Mutating a nanobody against a winged helix-turn-helix protein

The target, a winged helix-turn-helix domain-containing protein from Limosilactobacillus: MIDYTTLKHQADGTPTWDAFLGIILKVSVERQNWQSSELIQRTLEEANLPQSMLQMRYPQKSHDLVMRNRVSFALSDLAISGLLDRPKRGLYLPTSRGQELIRNTNKKKVTKRKIDRSKKIKI

The starting binder, a nanobody: QVQLVESGGGLVQAGGSLRLSCAASGITFRLSMMAWYRQDPGKQRALVARIMDDEYPEYDDSVKGRFTISRDNAKNTVHLQMNSLKPEDTAVYYCNALTPYTIEDYWGQGTQVTVSS

A model of the two together, with the target as the first chain:
């Protein structure tokens, strides 16, 4: 069970978007492929967030859940970085590059800075 | 400073087409949810279309099949292709951006679209 209080967080105590990068990579191997909504939901479950955070909404976009969107941003970055495969929009597969990164790094320590430094990211 | 600058609005006959553009600066564009909203005369702003990099675009039911949102991450632009325009599409259209770093939205100044019958 993840202690979410140890994740990278914003001033309000909620996890940053890139706090989810390692968690996504970790859970992504549970299936051969994922619809984006499925992988986002599984990532939120693994992060073990309190219900109050899971239900947190934007002030001007009351139908949007903040934590869901942060995971979605992280998912996009992993696909762009080649750490997940995205053969088409909405469909994700684990990659060996992504699994090598998480094997060599604590999943809670995978951040945007770590990914950028990997030098494996294609333009 | 964040700037969103819309263009491409104007007057068009019913059945016609317009392409709206929004140029963004001062944000991490590829990691932003981009959207178009419109404000009908006498109403509140309403979502027309939105796009994240990794998901299929989302559309209001009234524009599905007629409007297409797209983004160009290299140019930091988002577009709304509006086909088969109806008088009901008359509104001020606003570009909107939501970044991963805040819960605060960013808005453009809006561009008027007028569809004559």
């Amino acid at each position: 069970m993840i202690d979410y209080t140890t994740l990278k967080h914003q001033a309000d105590g909620t996890p940053t978007w890139d706090a989810f990068l390692g968690i996504i990579l970790k859970v992504s191997v549970e299936r051969q492929n994922w619809q984006s909504s499925e992988l986002i939901q599984r990532t939120l479950e693994e992060a073990n967030l309190p219900q109050s955070m899971l239900q947190m909404r934007y002030p001007q976009k009351s139908h949007d859940l903040v934590m869901r969107n942060r995971v979605s941003f992280a998912l996009s970055d992993l696909a762009i970085s080649g750490l997940l495969d995205r053969p088409k929009r909405g469909l994700y597969l684990p990659t060996s590059r992504g699994q090598e990164l998480i094997r060599n790094t604590n999943k809670k320590k995978v951040t945007k800075r770590k990914i950028d430094r990997s030098k494996k990211i294609k333009i | 400073q964040v700037q969103l600058v819309e263009s491409g609005g104007g007057l068009v006959q019913a059945g016609g087409s317009l392409r709206l553009s929004c140029a963004a600066s001062g944000i991490t564009f590829r990691l932003s949810m981009m959207a178009w909203y419109r404000q009908d005369p006498g109403k509140q702003r309403a979502l027309v279309a939105r796009i994240m990099d990794d998901e299929y675009p989302e559309y209001d039911d009234s524009v599905k099949g007629r409007f297409t949102i797209s983004r160009d991450n290299a140019k930091n632009t988002v577009h709304l292709q509006m086909n088969s325009l109806k008088p009901e599409d008359t509104a001020v259209y606003y570009c909107n951006a939501l970044t991963p770093y805040t819960i605060e939205d960013y808005w453009g100044q809006g561009t008027q679209v007028t569809v004559s019958s």

Residues are numbered sequentially along each chain, not by an antibody scheme. All structures and binding outcomes here come from computation, and none has been measured.

The site offers aromatic surface at target W17, Y58 and F73, an acid at D77, and basic side chains at K61, R86, R89 and K112. The nanobody's CDR1 lies near target W17 and D77, CDR2 runs from S72 to R89, and CDR3 spans W17 to K61. Mutations are always in the binder. Each design is compared with the baseline, the best sequence so far, initially the starting one.

Design 1. The mutations are I51→V and Y56→W in CDR2, with L98→F and P100→K in CDR3. I51 has no steady contact, Y56 rests on target R89, L98 on target Y58 and K61, and P100 on target W17 and F73. The calculation disfavors this design and yields no reliable pose. Larger rings, or a charge on the aromatic patch, may fit poorly.

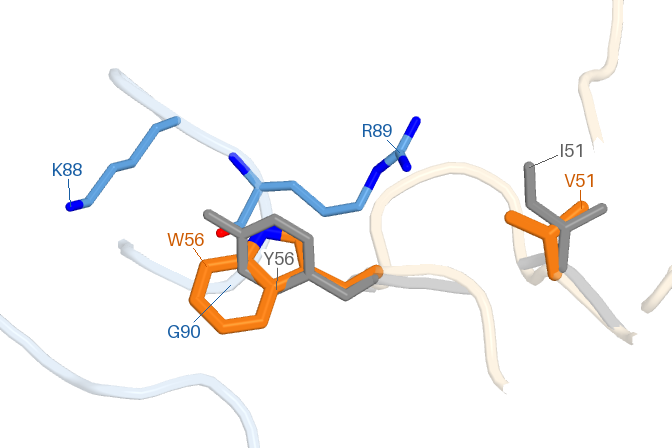
Y56→W and I51→V overlaid on the baseline pose near target K88, R89 and G90, with old side chains gray, new ones orange and target residues blue. Dashes in these pictures mark polar contacts in a single prediction; only those that persist from model to model count as bonds in the text.

Design 2. Here R50→K, D53→Y and E55→Y alter CDR2, and T102→L alters CDR3. D53 hydrogen-bonds to target S76 and pairs with target R86, while the others make little or no contact. The set is strongly disfavored, and its placement is uncertain. Trading two acids for bulky rings may suit this basic edge badly.

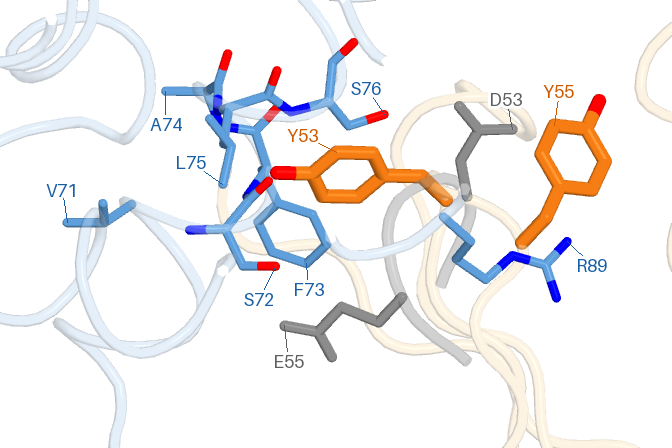
D53→Y and E55→Y overlaid on the baseline pose near target S72, F73, S76 and R89.

Design 3. L31→I changes a CDR1 residue lying against target W17, and N96→H a CDR3 residue that grazes target K61. The pair is disfavored. Without a dependable pose, the contacts cannot explain why.

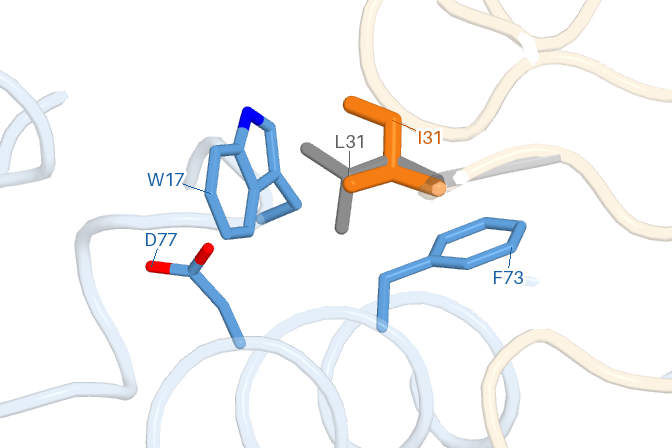
L31→I overlaid on the baseline pose beside target W17, F73 and D77.

Design 4. This combines R30→G, L31→F, M52→Q and Y101→I. R30 forms a salt bridge with target D77, L31 and Y101 touch target W17, and M52 covers target S72 and F73. The calculation strongly disfavors the result and cannot place it with confidence. Removing the partner of D77 while disturbing the aromatic packing is a plausible cause.

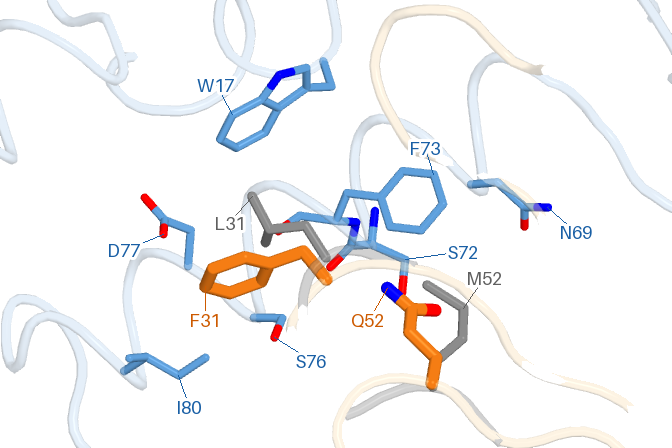
M52→Q and L31→F overlaid on the baseline pose near target W17, S72, F73 and D77.

Design 5. E55→Q, at a position with no steady contact, accompanies L98→Y, Y101→D and I103→V. These CDR3 residues meet target Y58 and K61, W17, and V66, respectively. This design is disfavored, again with no trustworthy pose. An aspartate is probably a poor substitute for a ring against W17, though any of the mutations could contribute.

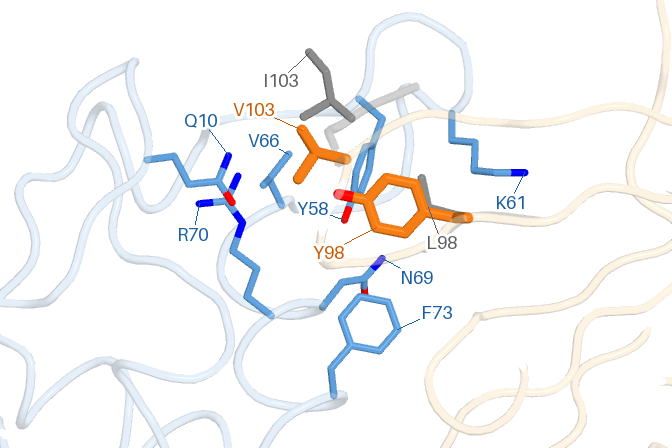
L98→Y and I103→V overlaid on the baseline pose near target Y58, K61 and V66.

Design 6. L31→R replaces the leucine on target W17, and E104→Q neutralizes a CDR3 residue without steady contact. The calculation strongly favors this pair, which becomes the baseline. R31 keeps the W17 contact and forms a salt bridge with target D77, while lying against target K112 despite their like charges. Q104 only brushes target Y58 and P59. The pose shifts, bringing binder Y37 to target K61, binder E55 into a salt bridge with target R86, and binder D105 onto target Y58. Arginine probably suits a spot where an aromatic ring adjoins an acid, but neither mutation is tested alone.

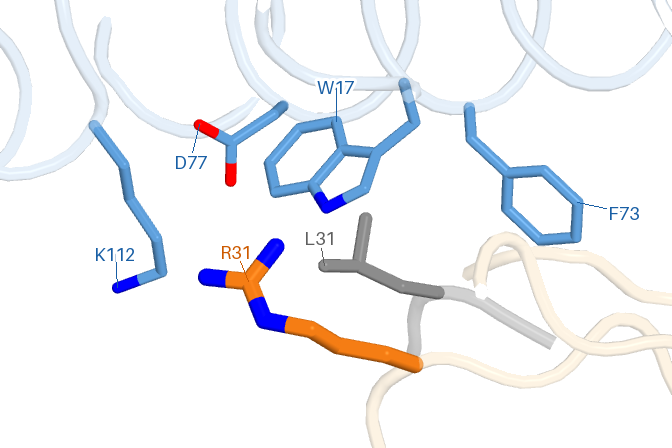
L31→R with target W17, F73, D77 and K112.

Design 7. The mutations are D53→N, L98→I, P100→A and I103→P. D53 contacts target S76, I80 and R86, L98 sits on target Y58, P100 on target W17 and F73, and I103 on target V66. The combination is favored, and all four join the baseline. N53 keeps the S76 hydrogen bond and I80 packing but gives up the R86 salt bridge, and binder Y37 loses a hydrogen bond to target K61. I98 additionally reaches target N69, while A100 and P103 keep their predecessors' partners. CDR3 may fit more snugly, though the contacts explain the gain only weakly.

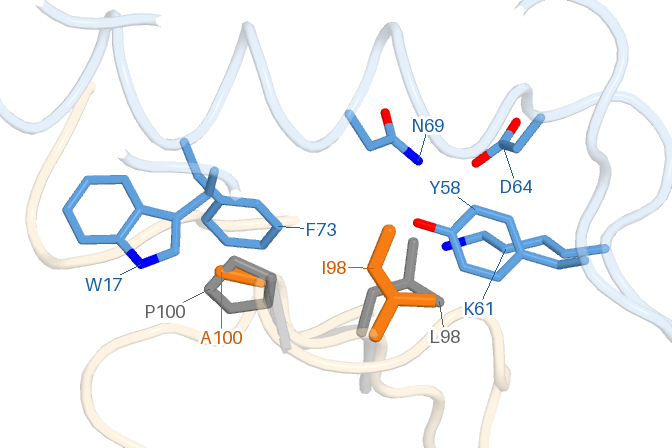
L98→I and P100→A among target W17, Y58, N69 and F73.

Design 8. Next come M52→S, Y56→E, P57→D and Q104→L. M52 covers target S72, F73 and S76. Y56 lies along target R86, K88 and R89 and hydrogen-bonds to the backbone of R86 and P87, whereas P57 and Q104 are peripheral. The calculation strongly disfavors this set. In a shifted pose, S52 and D57 have no steady partner, E56 and L104 only skim the target, and packing on target I80, N69 and V66 disappears. Added acids apparently cannot replace the lost packing, even beside a basic loop.

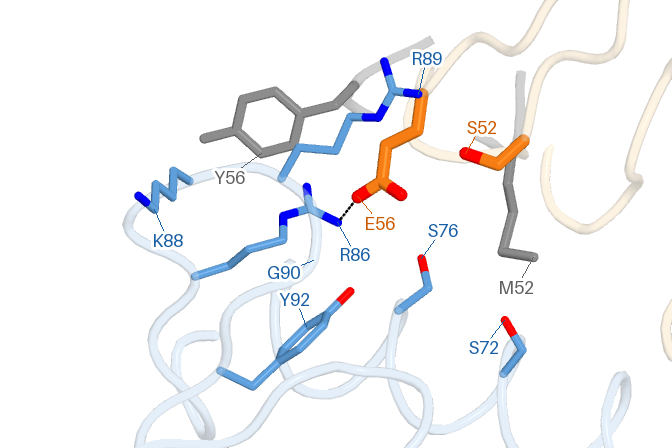
Y56→E and M52→S near target S72, S76, R86, K88 and R89.

Design 9. R31→V changes the partner of target W17, D77 and K112, and Y56→Q the tyrosine on the target's R86–R89 loop. Together they are strongly disfavored. V31 just grazes target F73, and Q56 retains only target R89. Binder R30 takes over the D77 salt bridge and binder R50 pairs with target D64, but these seem not to repay the lost packing and backbone hydrogen bonds.

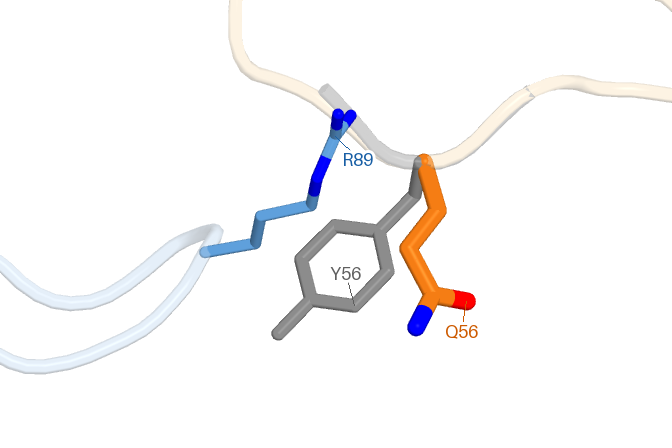
Y56→Q beside target R89, with the baseline binder overlaid on the new pose.

Design 10. This carries S32→H, T99→I, P103→V and D105→Y. S32 and T99 lightly touch target F73, and P103 rests on target V66. D105 lies against target Y58, Q60 and K61, hydrogen-bonding to the backbone of the latter two. The design is strongly disfavored and has no convincing pose. Tyrosine probably cannot reproduce the short carboxylate's grip on that backbone.

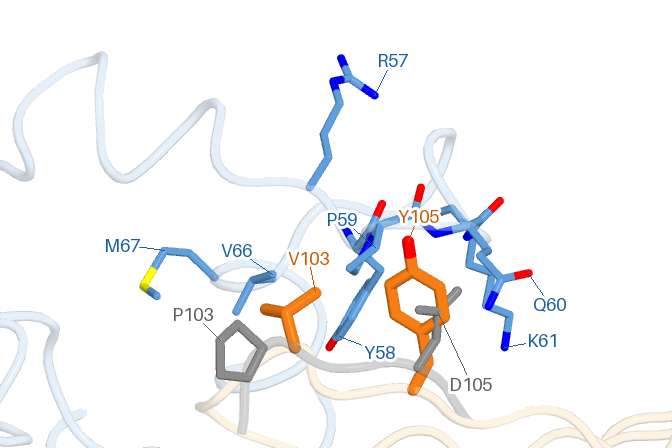
D105→Y and P103→V overlaid on the baseline pose near target Y58, Q60, K61 and V66.

Design 11. The mutations are D54→S, N96→Q, I98→R and P103→K. D54 grazes target I80, N96 hydrogen-bonds to target K61, I98 contacts target Y58 and N69, and P103 meets target V66. Strongly disfavored by the calculation, this design also lacks a reliable placement. Long cations may be unwelcome at nonpolar contacts near K61.

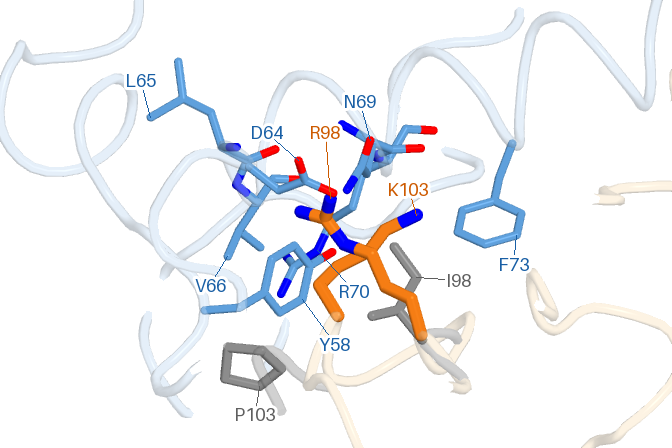
I98→R and P103→K overlaid on the baseline pose near target Y58, V66 and N69.

Design 12. R31→M removes the charge facing target D77, and A100→F enlarges the residue on target W17 and F73. The calculation disfavors the pair. M31 holds only W17, while F100 keeps both aromatic partners and adds target N69. Hydrogen bonds from binder Y56 to target P87 and binder N96 to target K61 vanish. The extra bulk seemingly fails to offset the lost polar contacts.

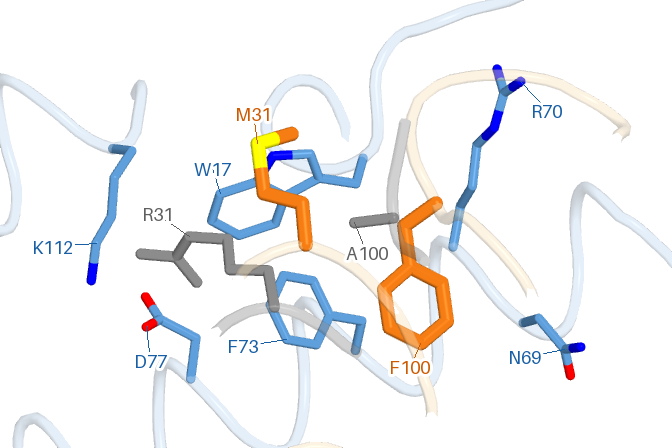
A100→F and R31→M with target W17, N69, F73, D77 and K112.

Design 13. Here Y56→F, E58→R, I98→V and Y101→K are combined. Y56 holds the target's R86–R89 loop, E58 pairs with target R89, and I98 touches target Y58 and N69. Y101 rests on target W17 and makes a backbone hydrogen bond to target Q10. The outcome is unfavorable. The pose shifts, taking F56 to target I40 and R68, and R58 to target H63 and D64. V98 keeps only Y58, and K101 barely reaches Q10. Losing the tyrosine hydroxyl and reversing a charge may release CDR2 from the basic loop.

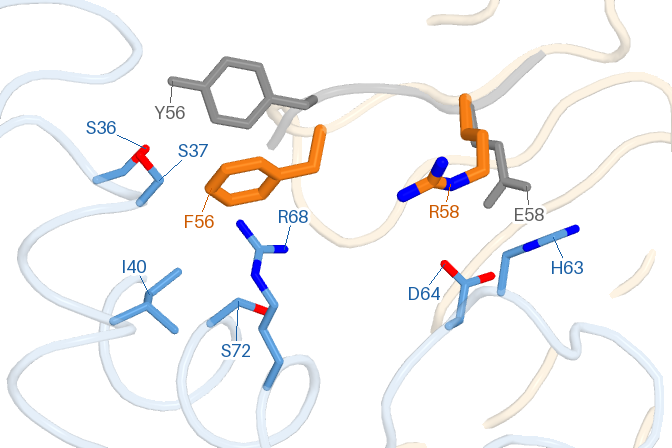
Y56→F and E58→R near target I40, H63, D64 and R68, with the baseline binder overlaid on the new pose.

Design 14. Y56→N shortens the residue on the target's R86–R89 loop, and N96→F replaces a hydrogen-bond partner of target K61. The calculation strongly disfavors this design. The binder adopts a different pose, with N56 scarcely touching target R89 and F96 on target Y58. Polar anchors at both ends of the site are gone, which likely explains the move.

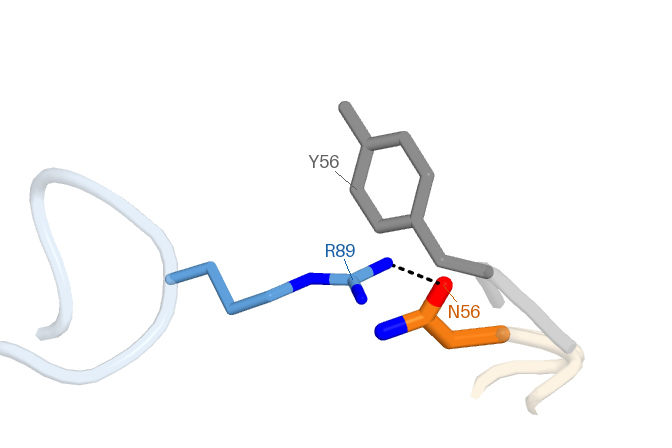
N56, from Y56→N, beside target R89, with the baseline binder overlaid on the new pose.

Design 15. This joins Y56→F and E58→W, both at target R89, with I98→S at target Y58 and N69, and Q104→T at the interface's rim. It is disfavored. In the shifted pose, F56 meets target I40, W58 meets target H63, S98 hydrogen-bonds to target K61, and T104 has no steady contact. As in design 13, CDR2 slides away, suggesting that a ring alone cannot hold the basic loop without the hydroxyl, the nearby acid, or both.

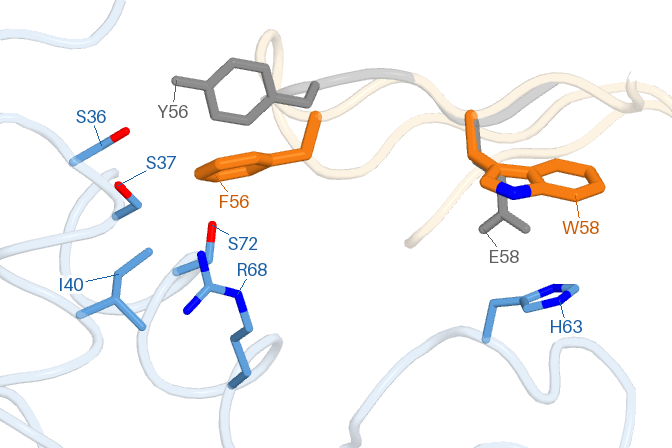
Y56→F and E58→W near target I40, H63 and R68, with the baseline binder overlaid on the new pose.

Design 16. N96→F, at target K61, is paired with Y101→W, at target W17 and Q10. The pair proves strongly disfavored. The pose shifts, F96 moves to target Y58, W101 only brushes target W17 and D116, and binder R31 loses its packing on target W17 and K112. Both designs containing F96 fare badly, which casts suspicion on it without isolating it.

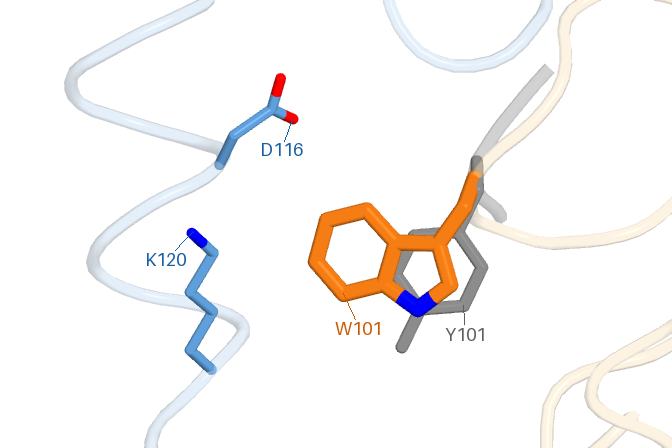
Y101→W near target D116 and K120, with the baseline binder overlaid on the new pose.

Design 17. R31→K keeps the positive charge at target W17 and D77, while D105→T changes the residue gripping target Y58, Q60 and K61. The calculation strongly disfavors this combination. K31 preserves the W17 contact and D77 salt bridge but leaves target K112. T105 keeps only a hydrogen bond to Q60, and binder Y56 loses its backbone hydrogen bonds. The D77 salt bridge thus seems insufficient by itself, and either arginine's flat head or the aspartate may be what is missed.

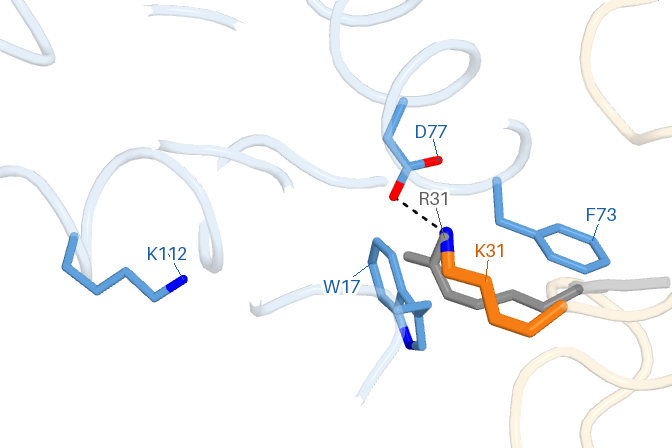
R31→K with target W17, F73, D77 and K112.

Design 18. The mutations are P57→W, I98→D, A100→G and Y101→M. P57 skims target R89, while the other three supply packing on target Y58, N69, F73 and W17. This set is strongly disfavored, with no well-defined pose. Stripping nonpolar surface from CDR3 and making it more flexible probably both hurt.

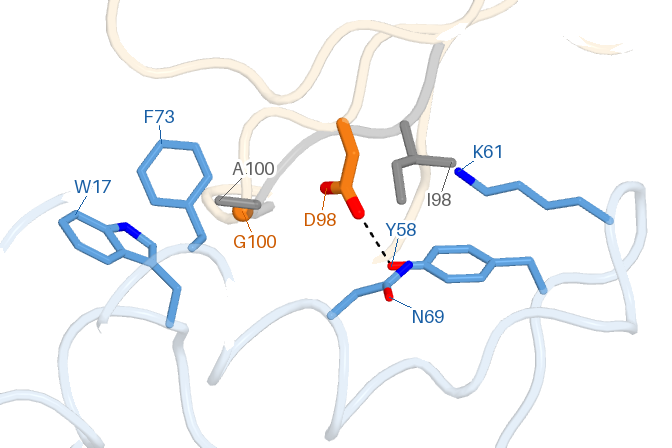
I98→D and A100→G near target W17, Y58, N69 and F73.

Design 19. R31→F puts a ring at the position contacting target W17, D77 and K112, and T99→R lengthens a residue that grazes target F73. The calculation strongly disfavors the design. F31 retains only W17, and R99 still barely reaches F73. Binder N53 leaves target I80, and binder Y56 loses its backbone hydrogen bonds. Aromatic packing apparently cannot stand in for everything arginine does here.

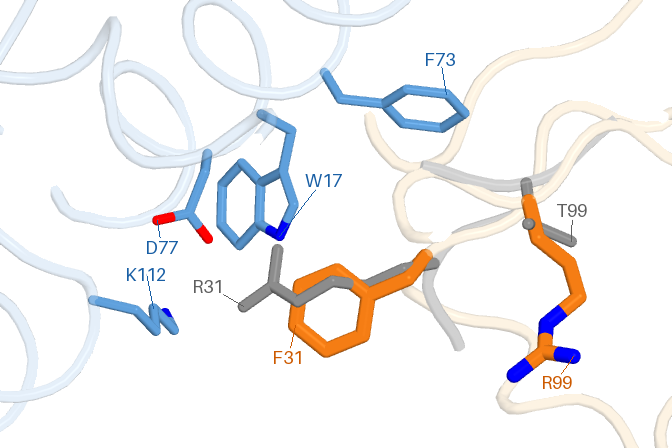
R31→F and T99→R with target W17, F73, D77 and K112.

The best overall is design 7, which carries L31→R, D53→N, L98→I, P100→A, I103→P and E104→Q. It has a confidently predicted interface and is strongly favored over the starting nanobody.

Its sequence: QVQLVESGGGLVQAGGSLRLSCAASGITFRRSMMAWYRQDPGKQRALVARIMNDEYPEYDDSVKGRFTISRDNAKNTVHLQMNSLKPEDTAVYYCNAITAYTPQDYWGQGTQVTVSS

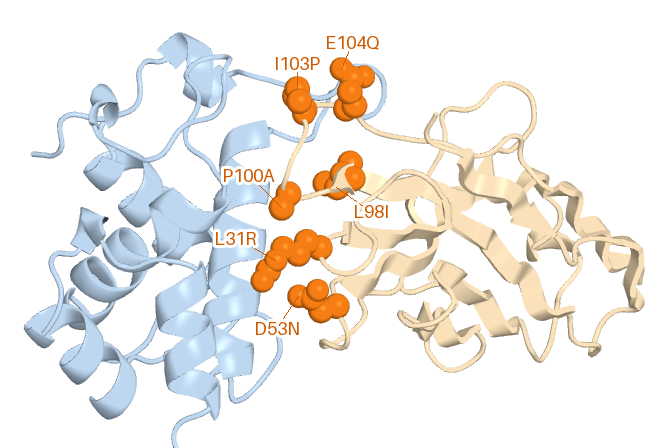
The whole final complex, with the target pale blue, the binder pale orange and the side chains that differ from the start as orange spheres.

The predictions favor a binder that covers the target's aromatic center and makes polar contacts on either side. At target W17 and D77, they favor arginine at binder position 31, which offers both packing and charge. Binder M33, M52, A100 and Y101 cover target W17 and F73, while compact, nonpolar I98 and P103 meet target Y58 and V66. The target's R86–R89 loop is best served by a tyrosine at binder position 56, able to pack and hydrogen-bond to backbone, flanked by the acids E55 and E58. Short polar side chains suit target S76 (binder N53) and target Q60 and K61 (binder N96 and D105).

The predictions argue against replacing binder R31 or Y56, putting charges at binder positions 98, 100, 101 or 103, and placing rings at 96 or 105. Because every mutation is tested alongside others, these preferences for single positions remain inferences.